# Side-chain variants of a minibinder against UPF0310 protein PGRAT_31860

The target is UPF0310 protein PGRAT_31860.

Target sequence: MSEHSRFWIGVVSASHVKRGMLGGFAQLNHGKAAPLRRMSRGDWLIYYSPRTDLAKGTPLQAFTAIGQVADSRVYTYQMSESFVPFRRNISYIPCREVKIANLLDQLSFTRGNPNWGYSFRYGHFEIGREDFLTIAGSMLGAISR

Starting binder sequence: SEAQIFRIGFLLWKNSPAMDAEKVGVFLKNVGGISDRKIKKFQDFLREMQKKPGISDEELEKAFEKKKKEVLKMN

Predicted complex (target, then binder):
């Protein structure tokens, strides 16, 4: 087991996040293997959903799921005759959706950046521990202050 | 900060049955770098709260804040 977890953002529409949460898996960058292989067991993954769905969706711009990479397996799954994406199992934690607008001034990669949405075009990227803690704290709820 | 690490560890335990005191301890160590002494004290707290299924969220949050202050003062 790694002694130091890494922390990741995955960019996925909310409808696809729901599918992954129900099935206990991650599917990233339109089913590619590479982003899944970059993560290690015990790493943390937070989903950011710019939209509710791909083609038929509306803007959402929220963090929508949080989980921990459950094992080392990157495997294929046949979703249709022509689509066999790669997946990796995730242990998801029940959480709340959090609009990114509520955190823009607090995250290192968004504060002071008028073009903050551009970072999310990569589909999967690493974040620092403090950014992870800020997002997770909001998604898992607040302790009364 | 250690305070934020303990807060997230508590929330993981509260929100997920799969996150027991042992797994929260792993989080506190691997993500938080929290000492084994502090982790043990916090795990004992979580196990104690597990025995109180009727405790209100407000009372549980008060208990957490008190325990957090105690643990943060340890050397």
């Amino acid at each position: 087991m790694s002694e130091h977890s890494r922390f990741w953002i995955g960019v996925v529409s909310a409808s696809h996040v729901k599918r992954g949460m129900l099935g206990g898996f991650a599917q990233l960058n339109h089913g590619k293997a590479a982003p899944l292989r970059r993560m290690s067991r015990g790493d943390w993954l937070i989903y950011y959903s710019p939209r509710t769905d791909l083609a038929k969706g509306t803007p959402l711009q929220a963090f929508t799921a949080i989980g921990q990479v459950a094992d080392s397996r990157v495997y294929t799954y046949q979703m249709s005759e022509s689509f066999v994406p790669f997946r990796r199992n995730i242990s998801y934690i029940p959480c709340r959706e959090v609009k990114i607008a509520n955190l823009l001034d607090q995250l290192s990669f968004t504060r002071g950046n008028p073009n903050w949405g551009y970072s999310f075009r990569y589909g999967h990227f690493e974040i620092g521990r403090e950014d992870f803690l800020t997002i997770a704290g909001s998604m898992l709820g607040a302790i009364s202050r | 900060s250690e305070a934020q690490i303990f807060r997230i560890g508590f929330l993981l335990w509260k929100n997920s049955p799969a996150m027991d005191a042992e797994k929260v301890g792993v989080f506190l160590k691997n993500v938080g770098g929290i000492s084994d002494r502090k982790i043990k004290k916090f795990q004992d707290f979580l196990r104690e709260m597990q025995k109180k299924p009727g405790i209100s969220d407000e009372e549980l949050e008060k208990a957490f804040e008190k325990k957090k202050k105690e643990v943060l003062k340890m050397n």

All structures and effects on binding here are computed estimates, and none has been measured.

## 1. N15M

N15M, in binder helix 1, gives weaker predicted binding than the starting design, which remains the reference. N15 hydrogen-bonds to the backbone of target P94 and L140, whereas methionine only rests against P94. Binder I8 gains target G137 and binder L11 loses target G141, but the missing hydrogen bonds are the likelier cost.

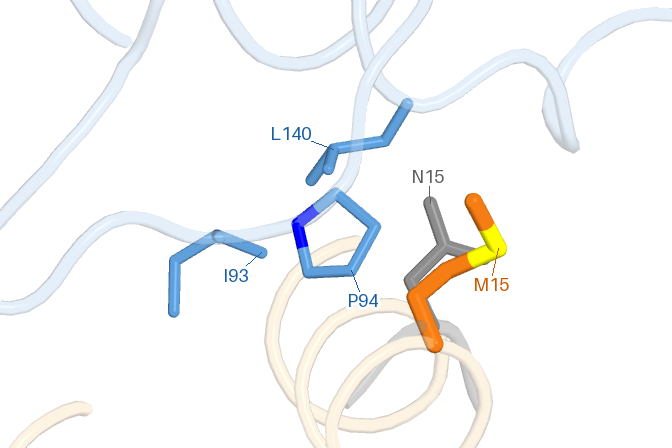
N15M beside target I93, P94 and L140, with the old side chain gray, the new one orange and target residues blue. Only one of the repeated predictions is pictured each time, with dashes for its possible hydrogen bonds; the text goes by what most predictions agree on, which may be fewer bonds.

## 2. V31K

With V31K in helix 2, predicted affinity is far lower. Valine sits against target F7 and makes a backbone hydrogen bond to target R129. The mutant cannot be placed reliably, perhaps because a long, charged side chain fits poorly beside that aromatic ring and arginine.

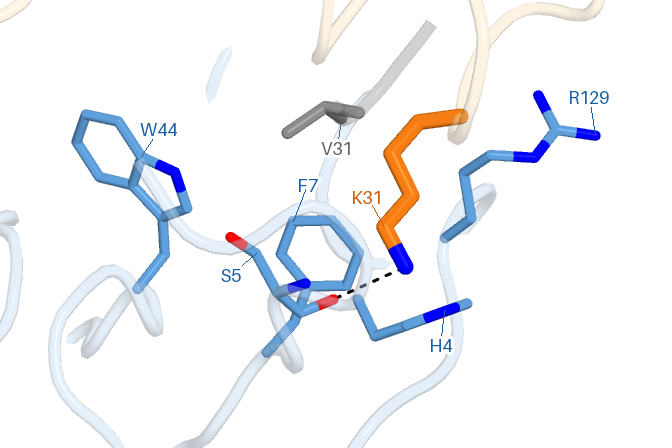
V31K with target F7, W44 and R129.

## 3. F27M and G32A

Combining F27M and G32A in helix 2 makes a far poorer predicted binder. In the reference, F27 lies against target W44 and G32 grazes target R129. The mutant has no dependable binding geometry, and either losing the ring or replacing the glycine could be responsible.

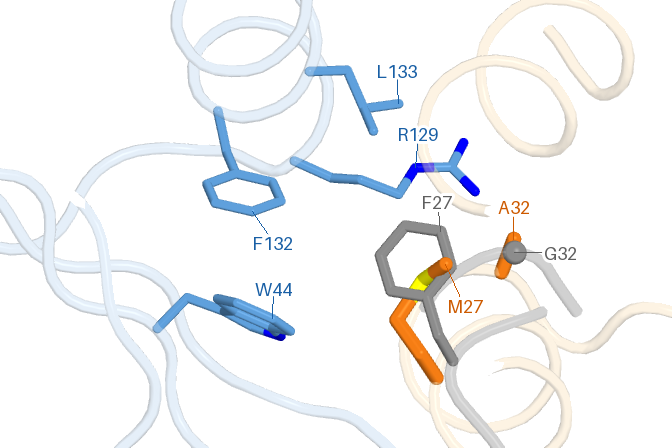
F27M and G32A with target W44, R129, F132 and L133.

## 4. L11T

L11T, in helix 1, is expected to reduce affinity sharply. Leucine covers target L140 and G141, where a helix gives way to a loop. No convincing complex emerges with threonine, which is probably too short and polar to cover that surface.

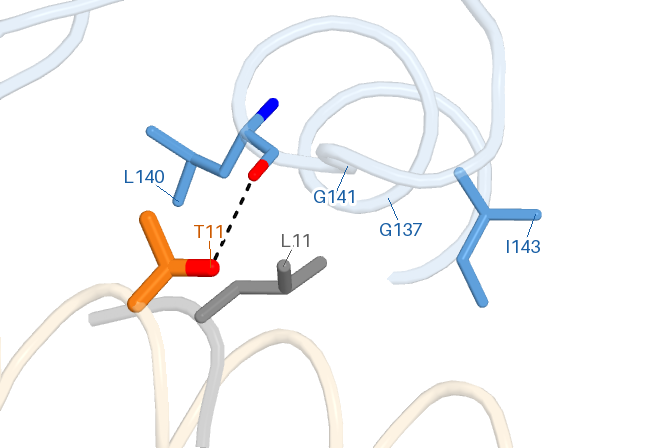
L11T near target G137, L140 and G141.

## 5. I8M

I8M leaves predicted affinity about the same, so isoleucine stays. From helix 1, methionine keeps the contact with target L133 and also reaches A136. Either hydrophobic side chain seems adequate for this face of the target helix.

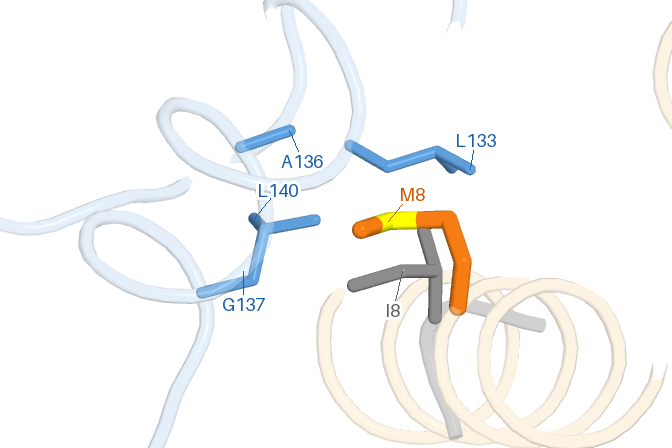
I8M alongside target L133, A136 and G137.

## 6. L12Q

Predicted binding is much weaker with L12Q. This helix 1 leucine nestles among target W44, I93 and L140. The mutant's placement is uncertain, but burying a polar amide in so hydrophobic a cluster would plausibly be costly.

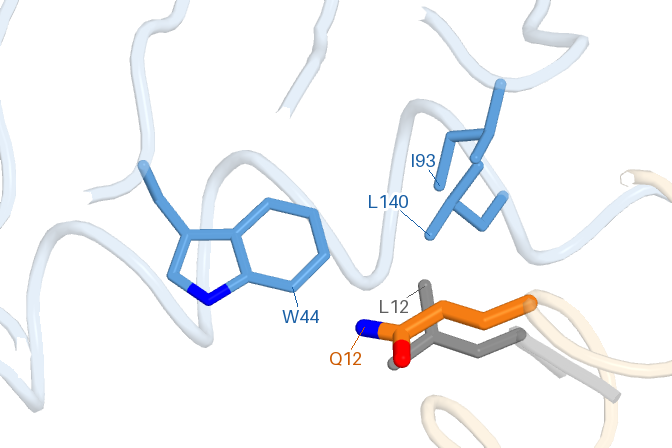
L12Q among target W44, I93 and L140.

## 7. I5T

I5T, in helix 1, makes a better predicted binder and becomes the reference. Isoleucine packs against target L133, which threonine only brushes. Meanwhile, binder S1 gains a backbone hydrogen bond to target E130, and binder F27 reaches target F132. The smaller side chain may let the surrounding interface settle more closely.

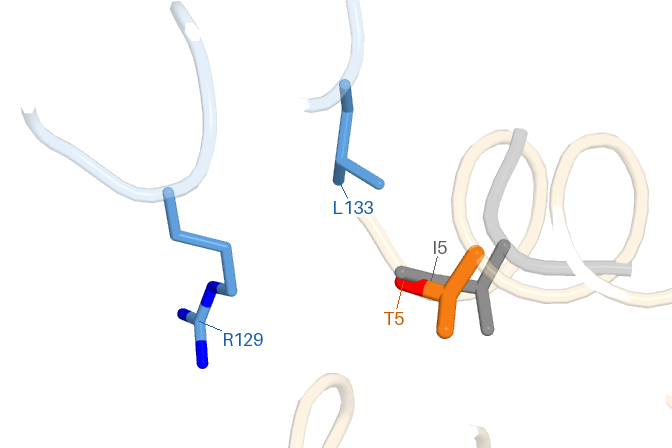
I5T beside target R129 and L133.

## 8. I8R and V31M

Together, I8R and V31M lower predicted affinity greatly. In the reference, I8 meets target L133 and A136, while V31 meets target F7 and R129. The mutant finds no well-defined position. Charge on a hydrophobic patch and extra length at position 31 are both plausible causes.

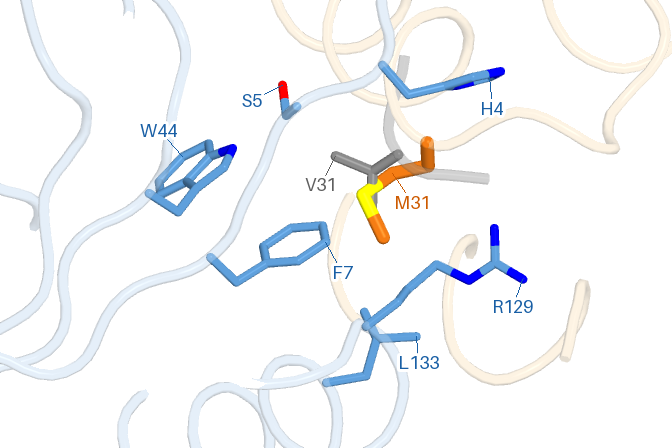
V31M near target F7, W44 and R129, with the mutant laid onto the earlier design's pose.

## 9. T5W

The T5W mutant is expected to be a far weaker binder. Threonine makes only glancing contact with target L133, and tryptophan yields no trustworthy arrangement. Since threonine also outranks isoleucine, room at this position appears limited.

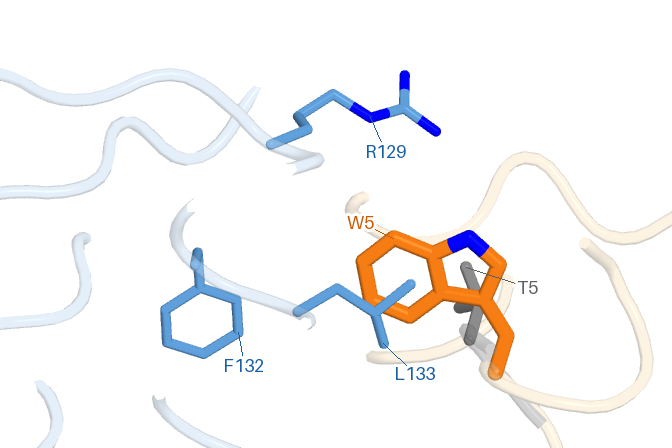
T5W with target R129, F132 and L133.

## 10. N15I

N15I weakens predicted binding severely. In this model of the reference, N15 simply rests on target I143. Isoleucine adds target I93 and L140, but binder F27 loses target F132. The extra packing brings no net benefit, possibly because the branched side chain shifts how the binder sits.

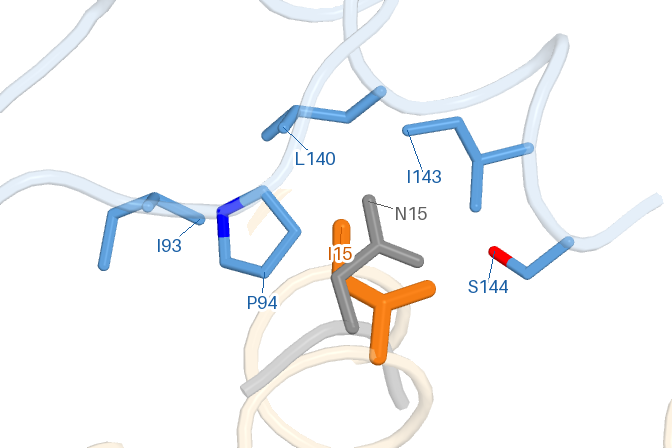
N15I among target I93, L140 and I143.

## 11. S1D

Predicted binding is essentially unchanged by S1D, and serine is retained. The backbone hydrogen bond from the binder's N-terminus to target E130 fades to a marginal contact, suggesting that this bond contributes little.

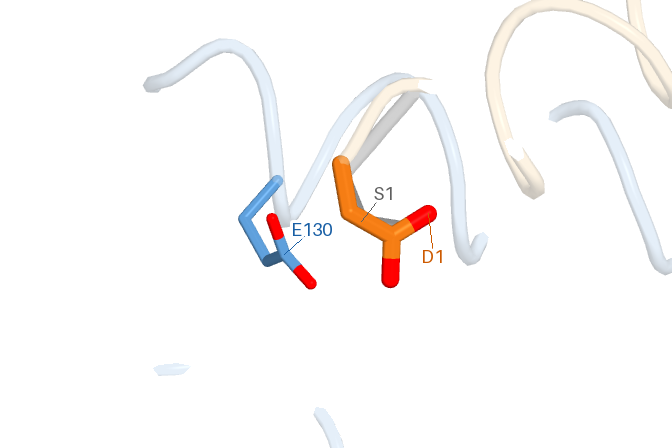
S1D next to target E130.

## 12. V31Y

V31Y produces a much poorer predicted binder. Tyrosine still touches target F7 and R129, but the backbone hydrogen bond to R129 disappears. Binder Q4 also loses target L133, while binder N15 gains target L140, as though the large ring tilts the binder.

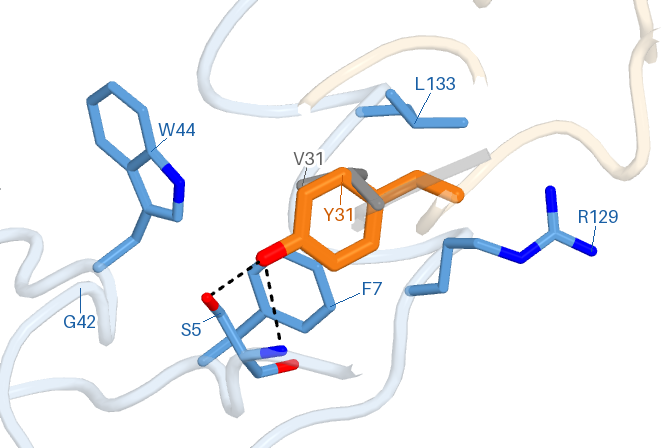
V31Y with target F7, W44 and R129.

## 13. Q4K

Q4K, in helix 1, is expected to enhance affinity and joins I5T in the reference. Lysine preserves glutamine's packing against target L133 and adds a salt bridge to E130 and a hydrogen bond to T134. Its aliphatic stem and charged tip appear well matched to this mixed surface.

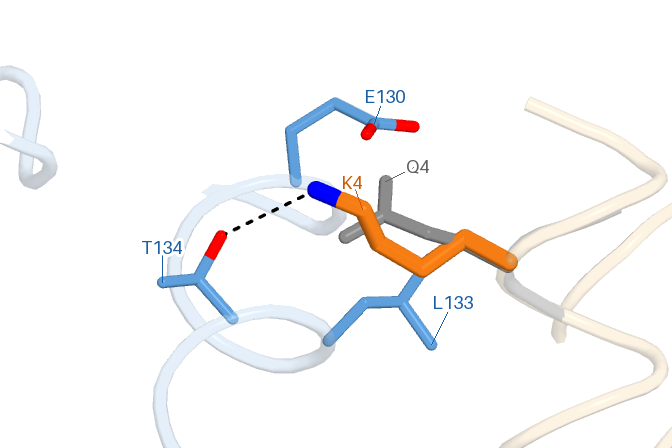
Q4K alongside target E130, L133 and T134.

## 14. N15R and V31A

With N15R and V31A, predicted affinity is higher, and both are carried forward. N15 is modelled here with a hydrogen bond to the backbone of target L140. Arginine keeps it, trading contact with target I143 for C95 and L140.

Alanine still touches target F7 and gives up valine's packing against target R129, while binder A31 and G32 both make backbone hydrogen bonds to that arginine. A closer approach of helix 2 may help, but neither mutation can be credited alone.

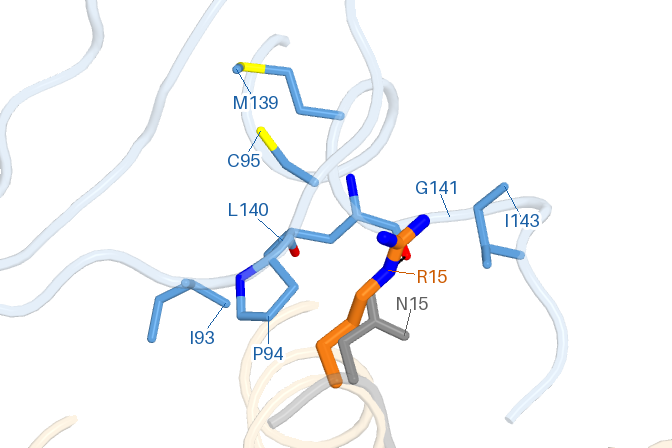
N15R near target C95, L140 and I143.

## 15. R15M and G32S

Pairing R15M with G32S makes predicted binding far weaker. Methionine leaves target C95 and L140 for I143 and S144, and cannot donate arginine's hydrogen bond. Serine loses glycine's backbone bond to target R129, and binder A31 loses target F7, although binder M19 gains target W44. Both mutated sites are disturbed, so either could explain the drop.

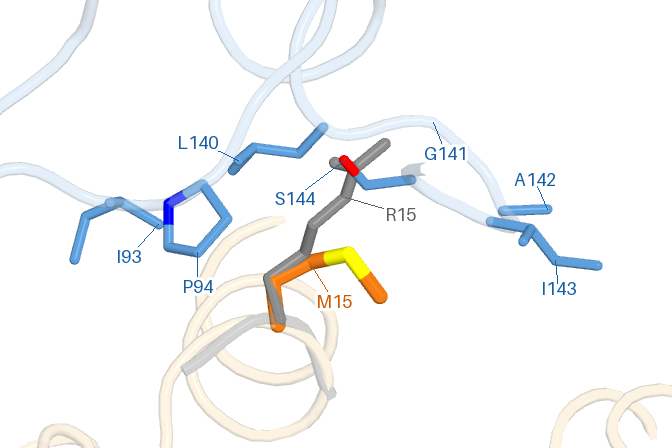
R15M with target L140, I143 and S144.

## 16. K14D

Predicted affinity is much lower with K14D, in helix 1. Lysine scarcely reaches target I143, whereas aspartate packs against it, so the contacts do not explain the result. The charge reversal or aspartate's low helix propensity might.

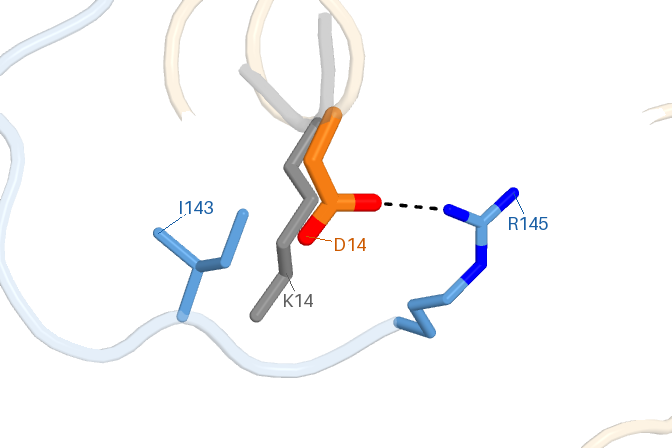
K14D beside target I143 and R145.

## 17. K14E and R15W

The double mutant K14E and R15W is expected to be a much weaker binder. Glutamate has no persistent target contact, and tryptophan lies on target I143, giving up C95 and the hydrogen bond to L140. That loss may matter, though an acidic residue at position 14 could also contribute.

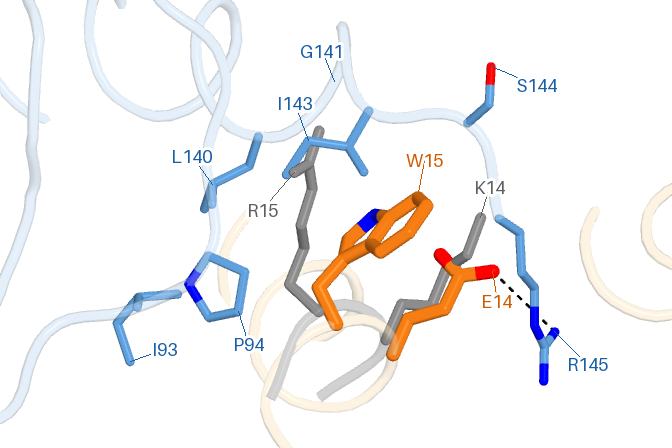
R15W and K14E near target L140, I143 and R145.

## 18. A31L

A31L is expected to reduce affinity. Leucine maintains contact with target F7, but the backbone hydrogen bond to target R129 is lost. As with tyrosine, added bulk probably holds helix 2 away from the arginine.

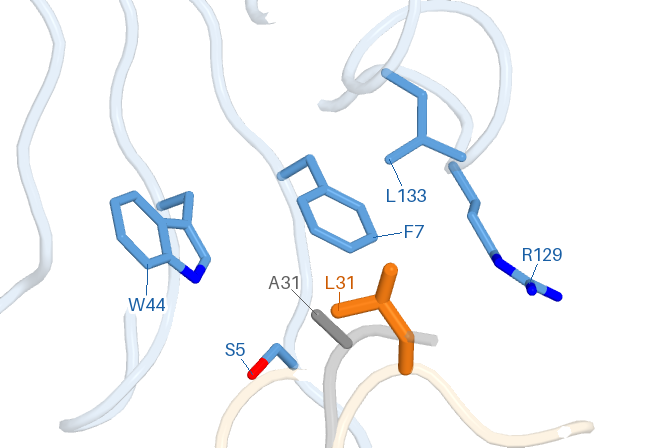
A31L with target F7, W44 and R129.

## 19. N30Q and D57Q

N30Q in helix 2 and D57Q in helix 4 together leave predicted affinity much as it is, and neither is kept. Q30 preserves the backbone-to-backbone hydrogen bond with target S5, exchanging contact with target E3 for a hydrogen bond to the backbone of S2. Q57 loses aspartate's contact with target S144. These changes may be minor or may cancel.

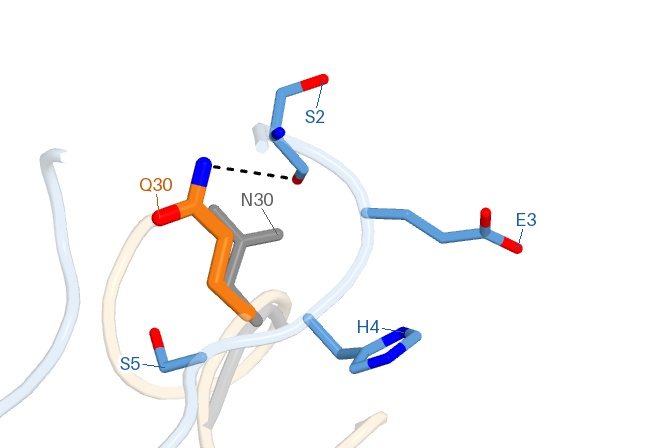
N30Q beside target S2, E3, H4 and S5.

## The final design and what the target favors

The best design carries Q4K, I5T, N15R and V31A. It is a far better predicted binder than the start, and its interface is modelled with confidence.

Final binder sequence: SEAKTFRIGFLLWKRSPAMDAEKVGVFLKNAGGISDRKIKKFQDFLREMQKKPGISDEELEKAFEKKKKEVLKMN

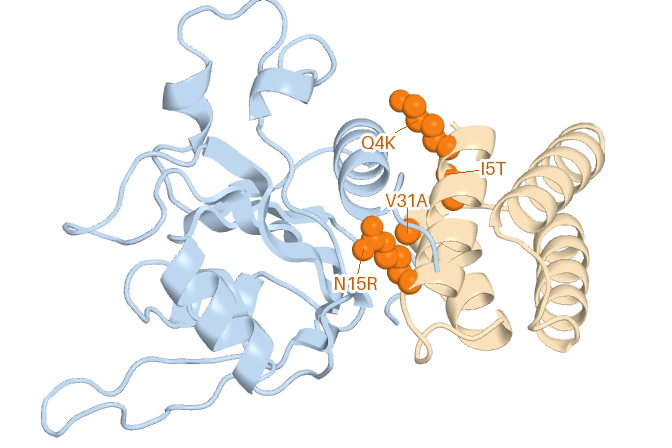
The final complex, with the target pale blue, the binder pale orange and side chains that differ from the start as orange spheres.

The predictions favor a hydrophobic center. Binder I8 covers target L133 and A136, binder L11 and L12 meet target L140, and binder L12 and F27 share target W44. Methionine is tolerated at position 8, while polar replacements at 11 and 12 are best avoided. The case for an aromatic ring at 27 is less certain, resting on a double mutant.

Around that center, they favor lysine at binder position 4 for target E130 and T134, and a hydrogen-bond donor such as arginine at 15 for the backbone of target L140. Small residues suit the binder positions near target R129 and L133: threonine at 5, alanine or valine at 31, and probably glycine at 32. The predictions argue against bulk at 5 or 31, hydrophobic replacements at 15 and an acidic side chain at 14.